Side-chain swaps in a minibinder against a family 28 glycosyl transferase domain

The target was a glycosyl transferase family 28 C-terminal domain-containing protein from Alphaproteobacteria.

Target sequence: MILLTIGTMLPFDRLVRVVDRWAGVHREEEVIAQIGDRGVYEPKHMQWMRFVPPDEFAAMVDRSRLLIAHAGTGSFLLAAERARPIVLFPRLAWLGEHTSDHQLQTARWLQHKRGVHIAMTEEELPSAIAAALAQPEVVVEPIPPYAPSPFLSRLRDALLN

Starting binder, 88 residues: SEQDKVISSQFEGIKGLQTMVKELDGKLKKSTKKKLKFAISYLIKQSDEYGSSLKDFKEILKKLKEKVKDSKEVQKAVDIMLEEFFGN

The predicted pose of the binder on its target:
């Protein structure tokens, strides 16, 4: 199962539509999409829902073999936490999708990370999906459970009193 | 570049808090754990929506500090982040 998420706050019909078209061509793939509350495009070739509670969403990630997501910081961290490959697609300010080009900058910062596949345009998305599916063992590196650092030590002390 | 620094600070800050939730599982007070998870969710959402500069990220952390003022432990964690990424 492939899981698409666009986050919860902003619509992203452009990504939803492109992934829906892809799903229509690749009928062998089960795609499930979280499309938020504010978009107007309704998928024709994939199961979809507008909102998923956090615990239920985590279970869906654990059932997935690939994440497709908006290029948010949280998308990458989720993939790292759950050891999943991810395709990131940035919102663009000049299309009215975001107040800034922050997601484009985040995508550029992440483009060389293991398990991350970037599509900067709609035309690049099928190739990014195919690349991710061709190497299912190449996942985003897990966040280490322990690494000594002064920053982490200070956080630990503050949180335990 | 400034853009690289703001993105890395967002990742390091959020990752630091997530690491604490996992590492300190079973050791945190229930109220502290709940407020820390709120702080993580808040940072992710605000960074994705508004975090385009170091000034923006600093303001997000200041607003977060106000939103967690009922937890001294999480408030101190936010202060540590402010010191780490912006110094004094």
């Amino acid at each position: 199962m492939i899981l698409l998420t666009i986050g919860t706050m902003l619509p992203f019909d452009r990504l939803v539509r492109v992934v829906d078209r892809w799903a229509g061509v690749h009928r062998e793939e089960e795609v499930i999409a979280q499309i938020g509350d504010r978009g107007v495009y309704e998928p024709k070739h994939m199961q979809w829902m507008r909102f998923v509670p956090p615990d239920e969403f985590a279970a869906m990630v654990d059932r997935s073999r690939l994440l497709i997501a908006h290029a948010g910081t949280g998308s990458f961290l989720l993939a790292a936490e759950r050891a999943r490959p991810i395709v990131l697609f940035p919102r663009l300010a000049w299309l009215g999708e975001h107040t800034s080009d922050h997601q484009l900058q985040t995508a550029r910062w992440l483009q060389h990370k293991r398990g991350v596949h970037i599509a900067m345009t709609e035309e690049e998305l099928p190739s990014a999906i195919a690349a991710a599916l061709a190497q299912p063992e190449v996942v985003v590196e897990p966040i280490p459970p322990y690494a000594p650092s002064p920053f982490l030590s200070r956080l630990r002390d503050a949180l335990l009193n | 570049s400034e853009q690289d620094k703001v993105i890395s600070s967002q990742f390091e800050g959020i990752k630091g808090l997530q690491t604490m939730v996992k590492e300190l599982d079973g050791k945190l007070k229930k109220s502290t754990k709940k407020k820390l998870k709120f702080a993580i969710s808040y940072l992710i959402k605000q960074s994705d929506e508004y975090g385009s500069s170091l000034k923006d990220f600093k303001e997000i952390l200041k607003k977060l500090k106000e939103k967690v003022k009922d937890s001294k432990e999480v408030q101190k964690a936010v202060d540590i982040m402010l010191e780490e990424f912006f110094g004094n």

The site on the target took in a segment around Thr73 and Leu77, a helix bearing His102, Gln105 and Trp109, nearby loops, and a C-terminal helix bearing Phe151, Leu155, Arg156 and Leu159. The binder faced it mainly with helices 1, 2 and 4. All structures and binding effects came from evaluating computer models of the complex, and none was measured. Each variant carried one or two swaps in the binder and was compared with the running best, initially the starting design.

Gln10Tyr, in helix 1, left predicted binding about the same. The glutamine had hydrogen-bonded to target His102, whereas the tyrosine found no steady partner, and binder Lys15 picked up target Pro144. The hydrogen bond therefore appeared dispensable, but the swap was not kept.

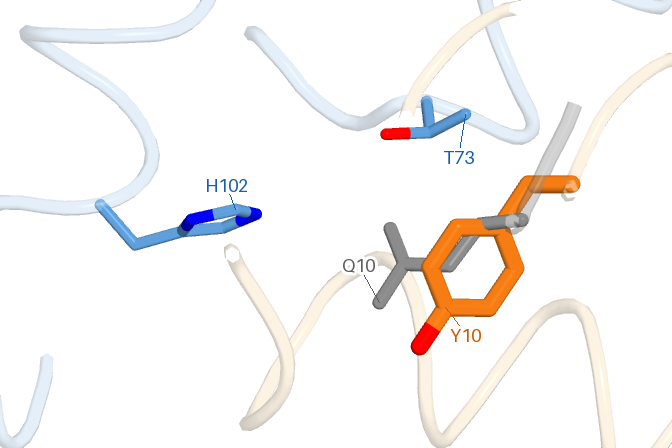
Gln10Tyr beside target Thr73 and His102, with the old side chain in gray, the new one in orange and target residues in blue. In every panel, a dashed line is a polar contact in that particular model; the description keeps to bonds found in a majority of the models.

Leu28Lys/Lys45Tyr scored level with the starting design. Binder Leu28, in a loop, had rested against target Leu159, and the lysine did not hold that contact, while Tyr45 in helix 2 met target Met9 as its predecessor had. Binder Lys29 and Lys76 gained contacts on the target's C-terminal helix, possibly offsetting losses at binder Leu24 and Glu49. Neither swap was retained.

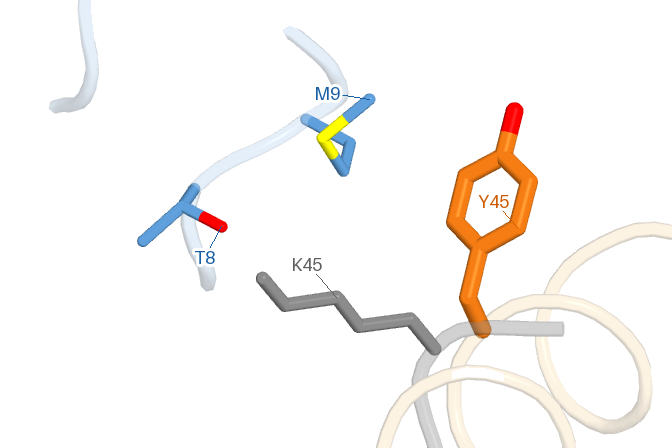
Lys45Tyr near target Thr8 and Met9.

With Leu24Met, predicted affinity held steady. Both side chains reached from helix 1 to target Arg156, Leu159 and Leu160. Methionine is a flexible hydrophobic residue of about leucine's size, which probably let it fill the same space. Leucine stayed.

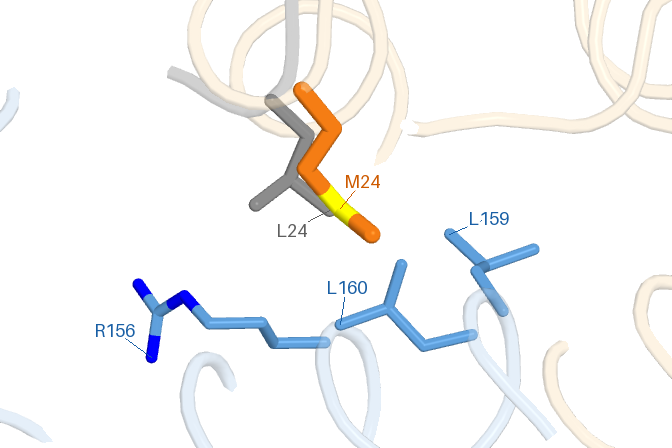
Leu24Met with target Arg156, Leu159 and Leu160.

Thr32Val, in helix 2, made no appreciable difference in silico and was set aside. Threonine and valine each only grazed target Leu159, so exchanging a hydroxyl for a methyl group probably buried little extra surface. Binder Leu24 lost touch with the same target leucine at no evident cost.

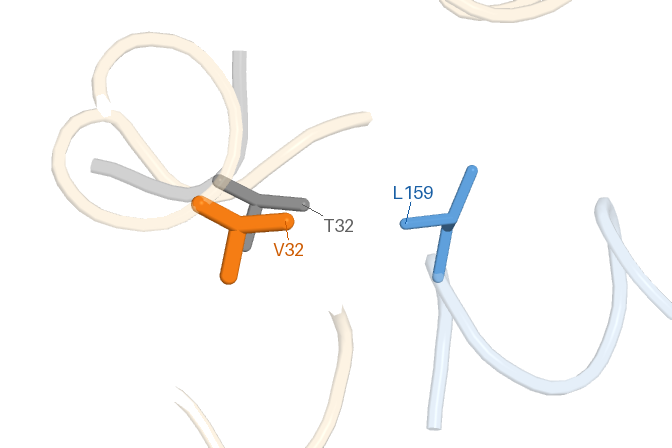
Thr32Val next to target Leu159.

Ile44Leu/Val74Pro scored far below the starting design, and the model could no longer place the binder reliably. Binder Ile44 in helix 2 had lain against target Gly74, while binder Val74 in helix 4 had only skimmed target Leu159. Proline lacks the backbone amide hydrogen that a helix uses and may have distorted helix 4, but the two swaps were not tested apart.

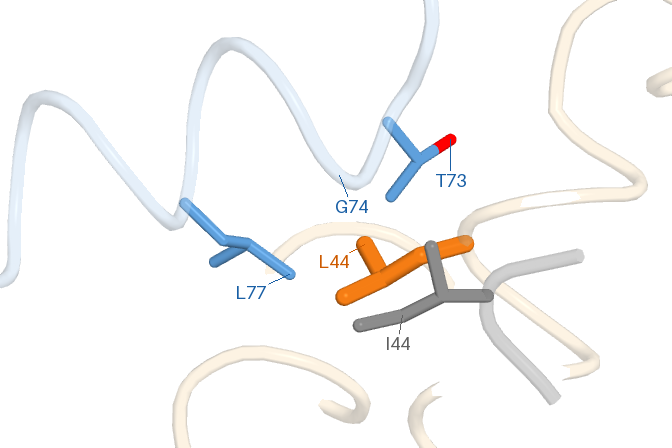
Ile44Leu overlaid on the earlier design's pose, with target Thr73, Gly74 and Leu77.

Gln3Ile/Gly13Leu neither raised nor lowered predicted affinity appreciably. In helix 1, Ile3 touched target Gln105 as the glutamine had, and Leu13, despite its bulk, remained at the fringe of target Phe151. Contacts with the target's C-terminal helix shifted, with gains at binder Thr32, Lys76 and Met81 and losses at Leu17 and Met20. The starting design remained the running best.

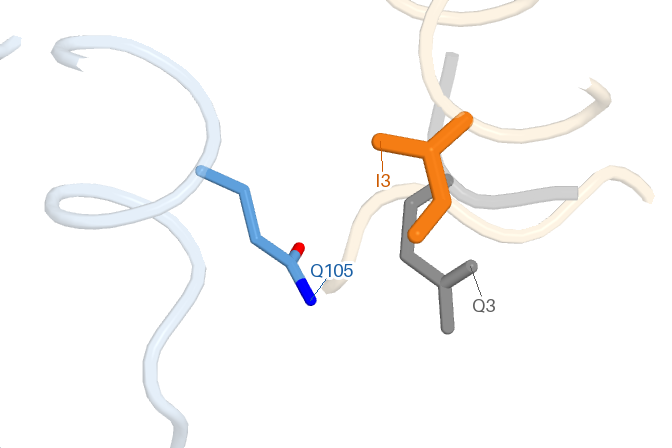
Gln3Ile beside target Gln105.

Predicted binding was stronger with Ile80Val, which became the running best. From helix 4, valine met the same target residues as isoleucine, Phe151, Arg154 and Leu155, and binder Lys76 gained target Ala158. The smaller side chain may have let the helices settle together. However, that Lys76 contact had also appeared in variants that made no difference, so the contacts did not fully explain the gain.

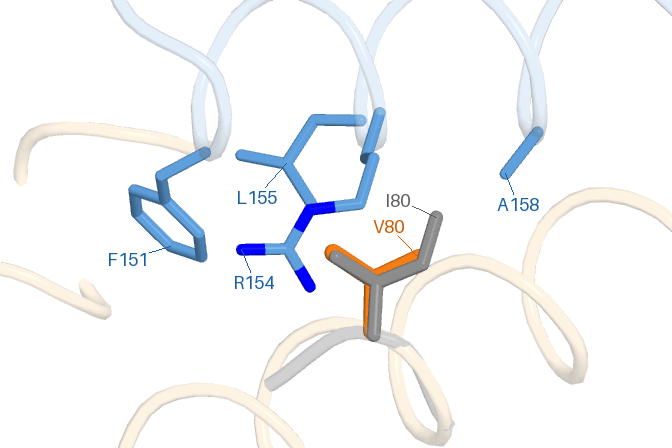
Ile80Val among target Phe151, Arg154, Leu155 and Ala158.

Glu73Gln, also in helix 4, scored on a par with the new running best and was not adopted. The glutamine kept the contact with target Leu159 and added Asn161, while binder Asp4 lost target Trp109. The negative charge seemed unimportant, as might be expected of a side chain leaning on a leucine.

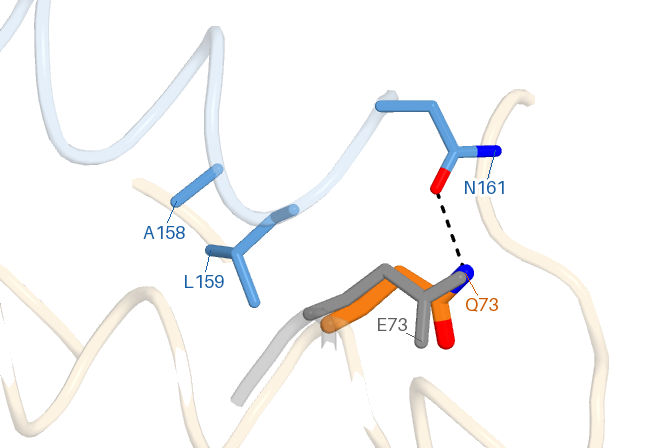
Glu73Gln with target Ala158, Leu159 and Asn161.

Lys15Leu/Glu73Gln was, by the model, about as likely to bind as the running best. Binder Lys15 in helix 1 had touched target Ile143 and Tyr146, and leucine kept only Ile143. Gln73 stayed against target Leu159. A hydrophobic residue at position 15 was thus tolerated, but this one found no new partner, and the pair was dropped.

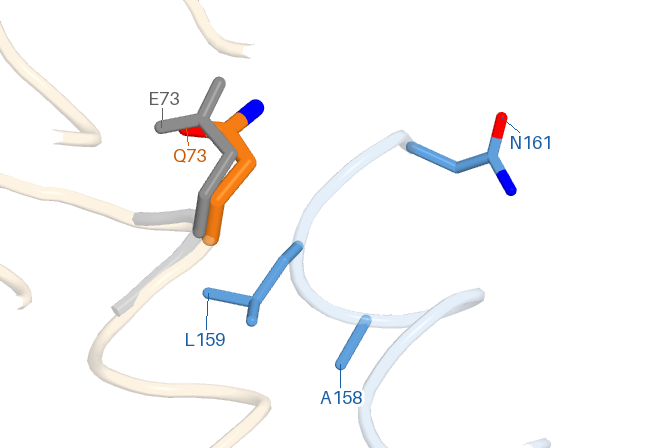
Glu73Gln, from the Lys15Leu/Glu73Gln variant, near target Ala158, Leu159 and Asn161.

Predicted affinity fell steeply with Ser47Asn/Val80Arg, which yielded no dependable binding arrangement. Binder Ser47 in helix 2 had formed a backbone hydrogen bond with target His102, and Val80 had sat against target Phe151, Arg154 and Leu155. A long, positive side chain would plausibly fit poorly between those hydrophobic residues and another arginine, although Asn47 may have contributed too.

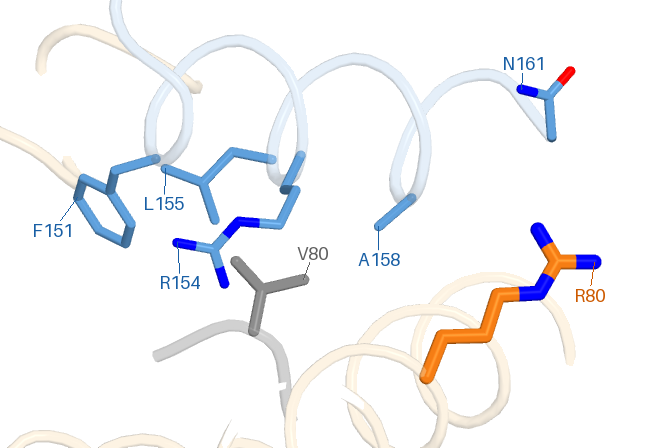
Val80Arg superimposed on the earlier design's pose, with target Phe151, Arg154, Leu155, Ala158 and Asn161.

Gln10Arg left predicted binding essentially unchanged. The arginine gave up the hydrogen bond to target His102 and bonded to target Thr73 and Thr106 instead, while a backbone bond to His102 passed from binder Gly51 to Asp48. Together with the tyrosine result, this suggested that position 10 was permissive. Glutamine was kept.

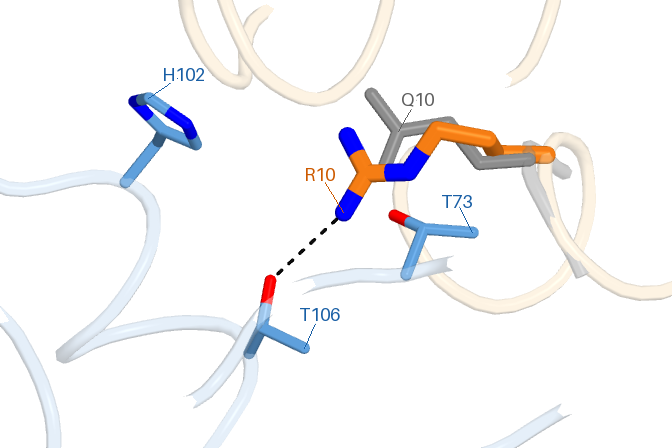
Gln10Arg with target Thr73, His102 and Thr106.

Met20Asp underperformed the running best by a wide margin in silico, leaving the binder's placement uncertain. The methionine, in helix 1, had spanned target Leu152, Leu155, Arg156 and Leu159. Aspartate is too short to cover that largely hydrophobic patch, and burying its charge would probably be costly even with an arginine nearby.

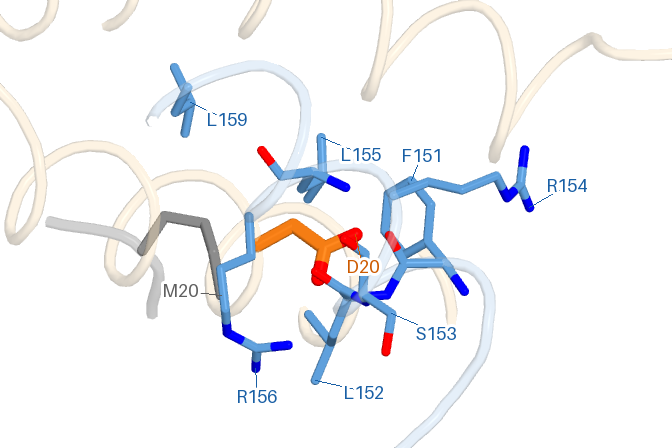
Met20Asp laid onto the earlier design's pose, with target residues including Leu152, Leu155, Arg156 and Leu159.

Leu36Ala made the binder much less likely to bind, by the model, and no reliable complex emerged. The leucine had reached from helix 2 to target Leu159. Cutting it to a methyl group presumably opened a gap in the hydrophobic cluster around that residue, and may also have loosened the binder's own core.

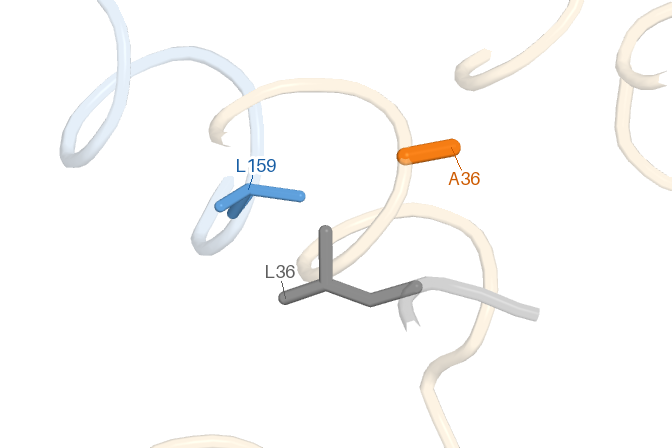
Leu36Ala overlaid on the earlier design's pose, beside target Leu159.

Met20Asn gave weaker predicted binding. Asparagine retained target Arg156 and Leu159 but lost Leu152 and Leu155. Binder Glu23 also lost its salt bridge to Arg156, and binder Ser8 its contact with target Trp109. The decline was smaller than with aspartate, suggesting that a short polar residue suited this patch poorly and that charge compounded the problem. Methionine stayed.

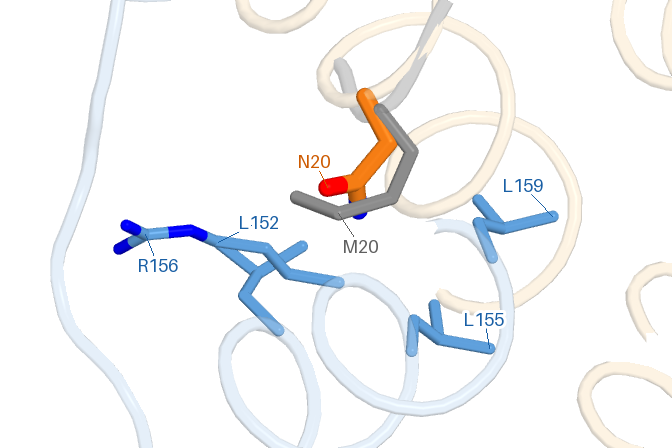
Met20Asn facing target Leu152, Leu155, Arg156 and Leu159.

Predicted affinity rose with Lys15Ile, which joined Val80 in the running best. Isoleucine kept target Ile143, let go of Tyr146 and gained Leu77, bridging two hydrophobic side chains. Leucine at this position, tested alongside Glu73Gln, had neither reached Leu77 nor helped. The benefit therefore seemed to depend on isoleucine's shape, branched close to the backbone, as well as its hydrophobicity.

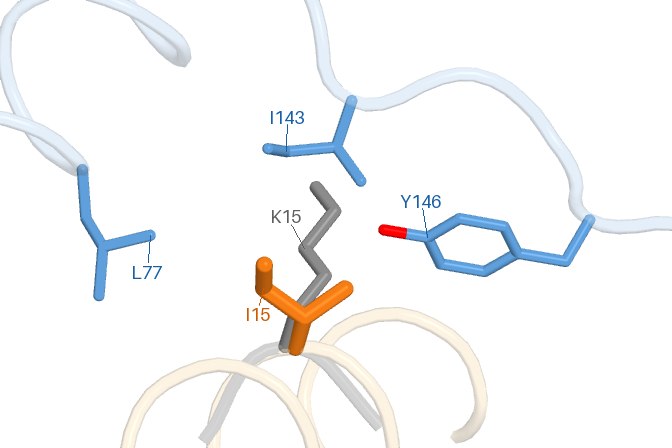
Lys15Ile with target Leu77, Ile143 and Tyr146.

Glu73Gln, now on the Ile15 background, scored about the same as the running best. Glutamate and glutamine both lay against target Leu159, and no other contact changed. The position again appeared indifferent to the choice between acid and amide, and glutamate was retained.

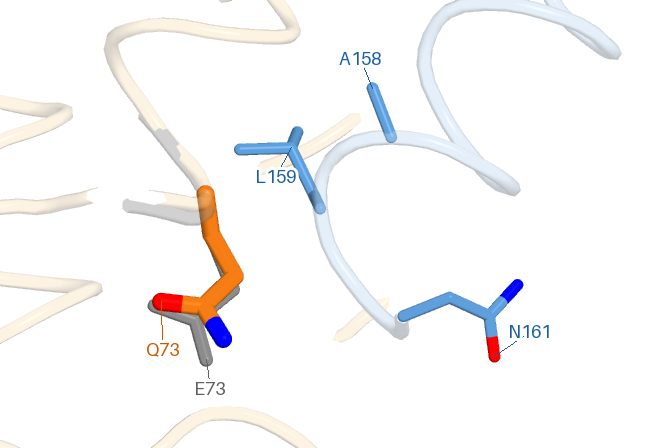
Glu73Gln on the Ile15 background, near target Ala158, Leu159 and Asn161.

Phe11Tyr/Val80Ile outperformed the running best in silico, and both swaps were carried forward. In helix 1, the tyrosine kept phenylalanine's contacts with target Thr73, Phe76, Leu77 and Trp109, traded Leu110 for Thr106, and hydrogen-bonded to the Thr73 backbone. Binder Asp48 gained a backbone bond to Thr73 too, while binder Ile14 and Leu24 lost target Leu77 and Leu159, respectively. The restored Ile80 had the same partners as valine. A hydroxyl anchoring an already well-seated ring was a plausible source of the gain, especially as valine had earlier been preferred at position 80, but Tyr11 was never tested alone.

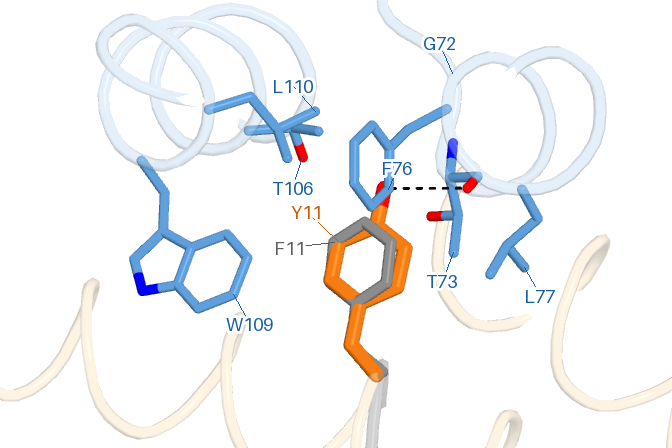
Phe11Tyr surrounded by target residues including Thr73, Phe76, Leu77, Thr106, Trp109 and Leu110.

Gln3Tyr made predicted binding far weaker and was discarded. The tyrosine still touched target Gln105, and binder Ile14 regained target Leu77. However, binder Ile7 lost target His102, Ser8 lost Trp109, and Asp48 lost its backbone bond to Thr73. Isoleucine had been tolerated here in an earlier pair, so the bulky ring may have displaced the start of helix 1.

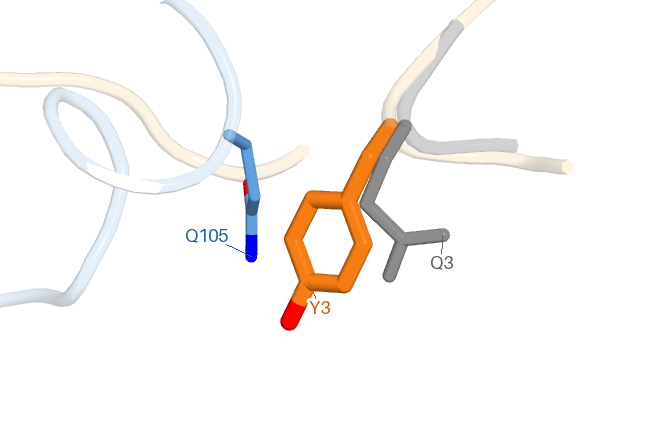
Gln3Tyr beside target Gln105.

The best design overall came from the Phe11Tyr/Val80Ile variant. It scored far above the starting design and had a confidently modelled interface. Because position 80 had returned to isoleucine, it differed from the start only by Phe11Tyr/Lys15Ile.

Final binder: SEQDKVISSQYEGIIGLQTMVKELDGKLKKSTKKKLKFAISYLIKQSDEYGSSLKDFKEILKKLKEKVKDSKEVQKAVDIMLEEFFGN

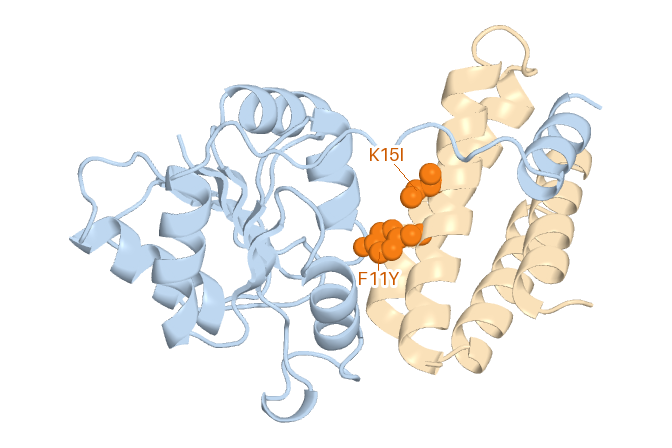
The whole final complex, with the target in pale blue, the binder in pale orange and the side chains that differ from the start as orange spheres.

The predictions favored a binder that covered two hydrophobic areas of this target. At the first, around target Phe76, Leu77 and Trp109, they favored an aromatic residue at binder position 11, probably tyrosine for its bond to the target Thr73 backbone, and isoleucine at 15 to link target Leu77 and Ile143. At the second, along the target's C-terminal helix, they favored a long hydrophobic side chain at binder position 20, leucine at 36, leucine or methionine at 24, and valine or isoleucine at 80. Polar contacts bordered these areas in the final model, although none was tested directly by a lone swap apart from the dispensable bond at position 10. Binder residues 47 to 51 hydrogen-bonded to the target around His102, binder Glu23 paired with target Arg156, and binder Glu83 and Glu84 paired with target Arg154.

Binder positions 10, 32 and 73 accepted the swaps tried without predicted benefit. The predictions argued against short polar or charged residues at 20, alanine at 36 and tyrosine at 3. They also cautioned against proline within helix 4 and arginine at 80, though each was seen only alongside a second swap.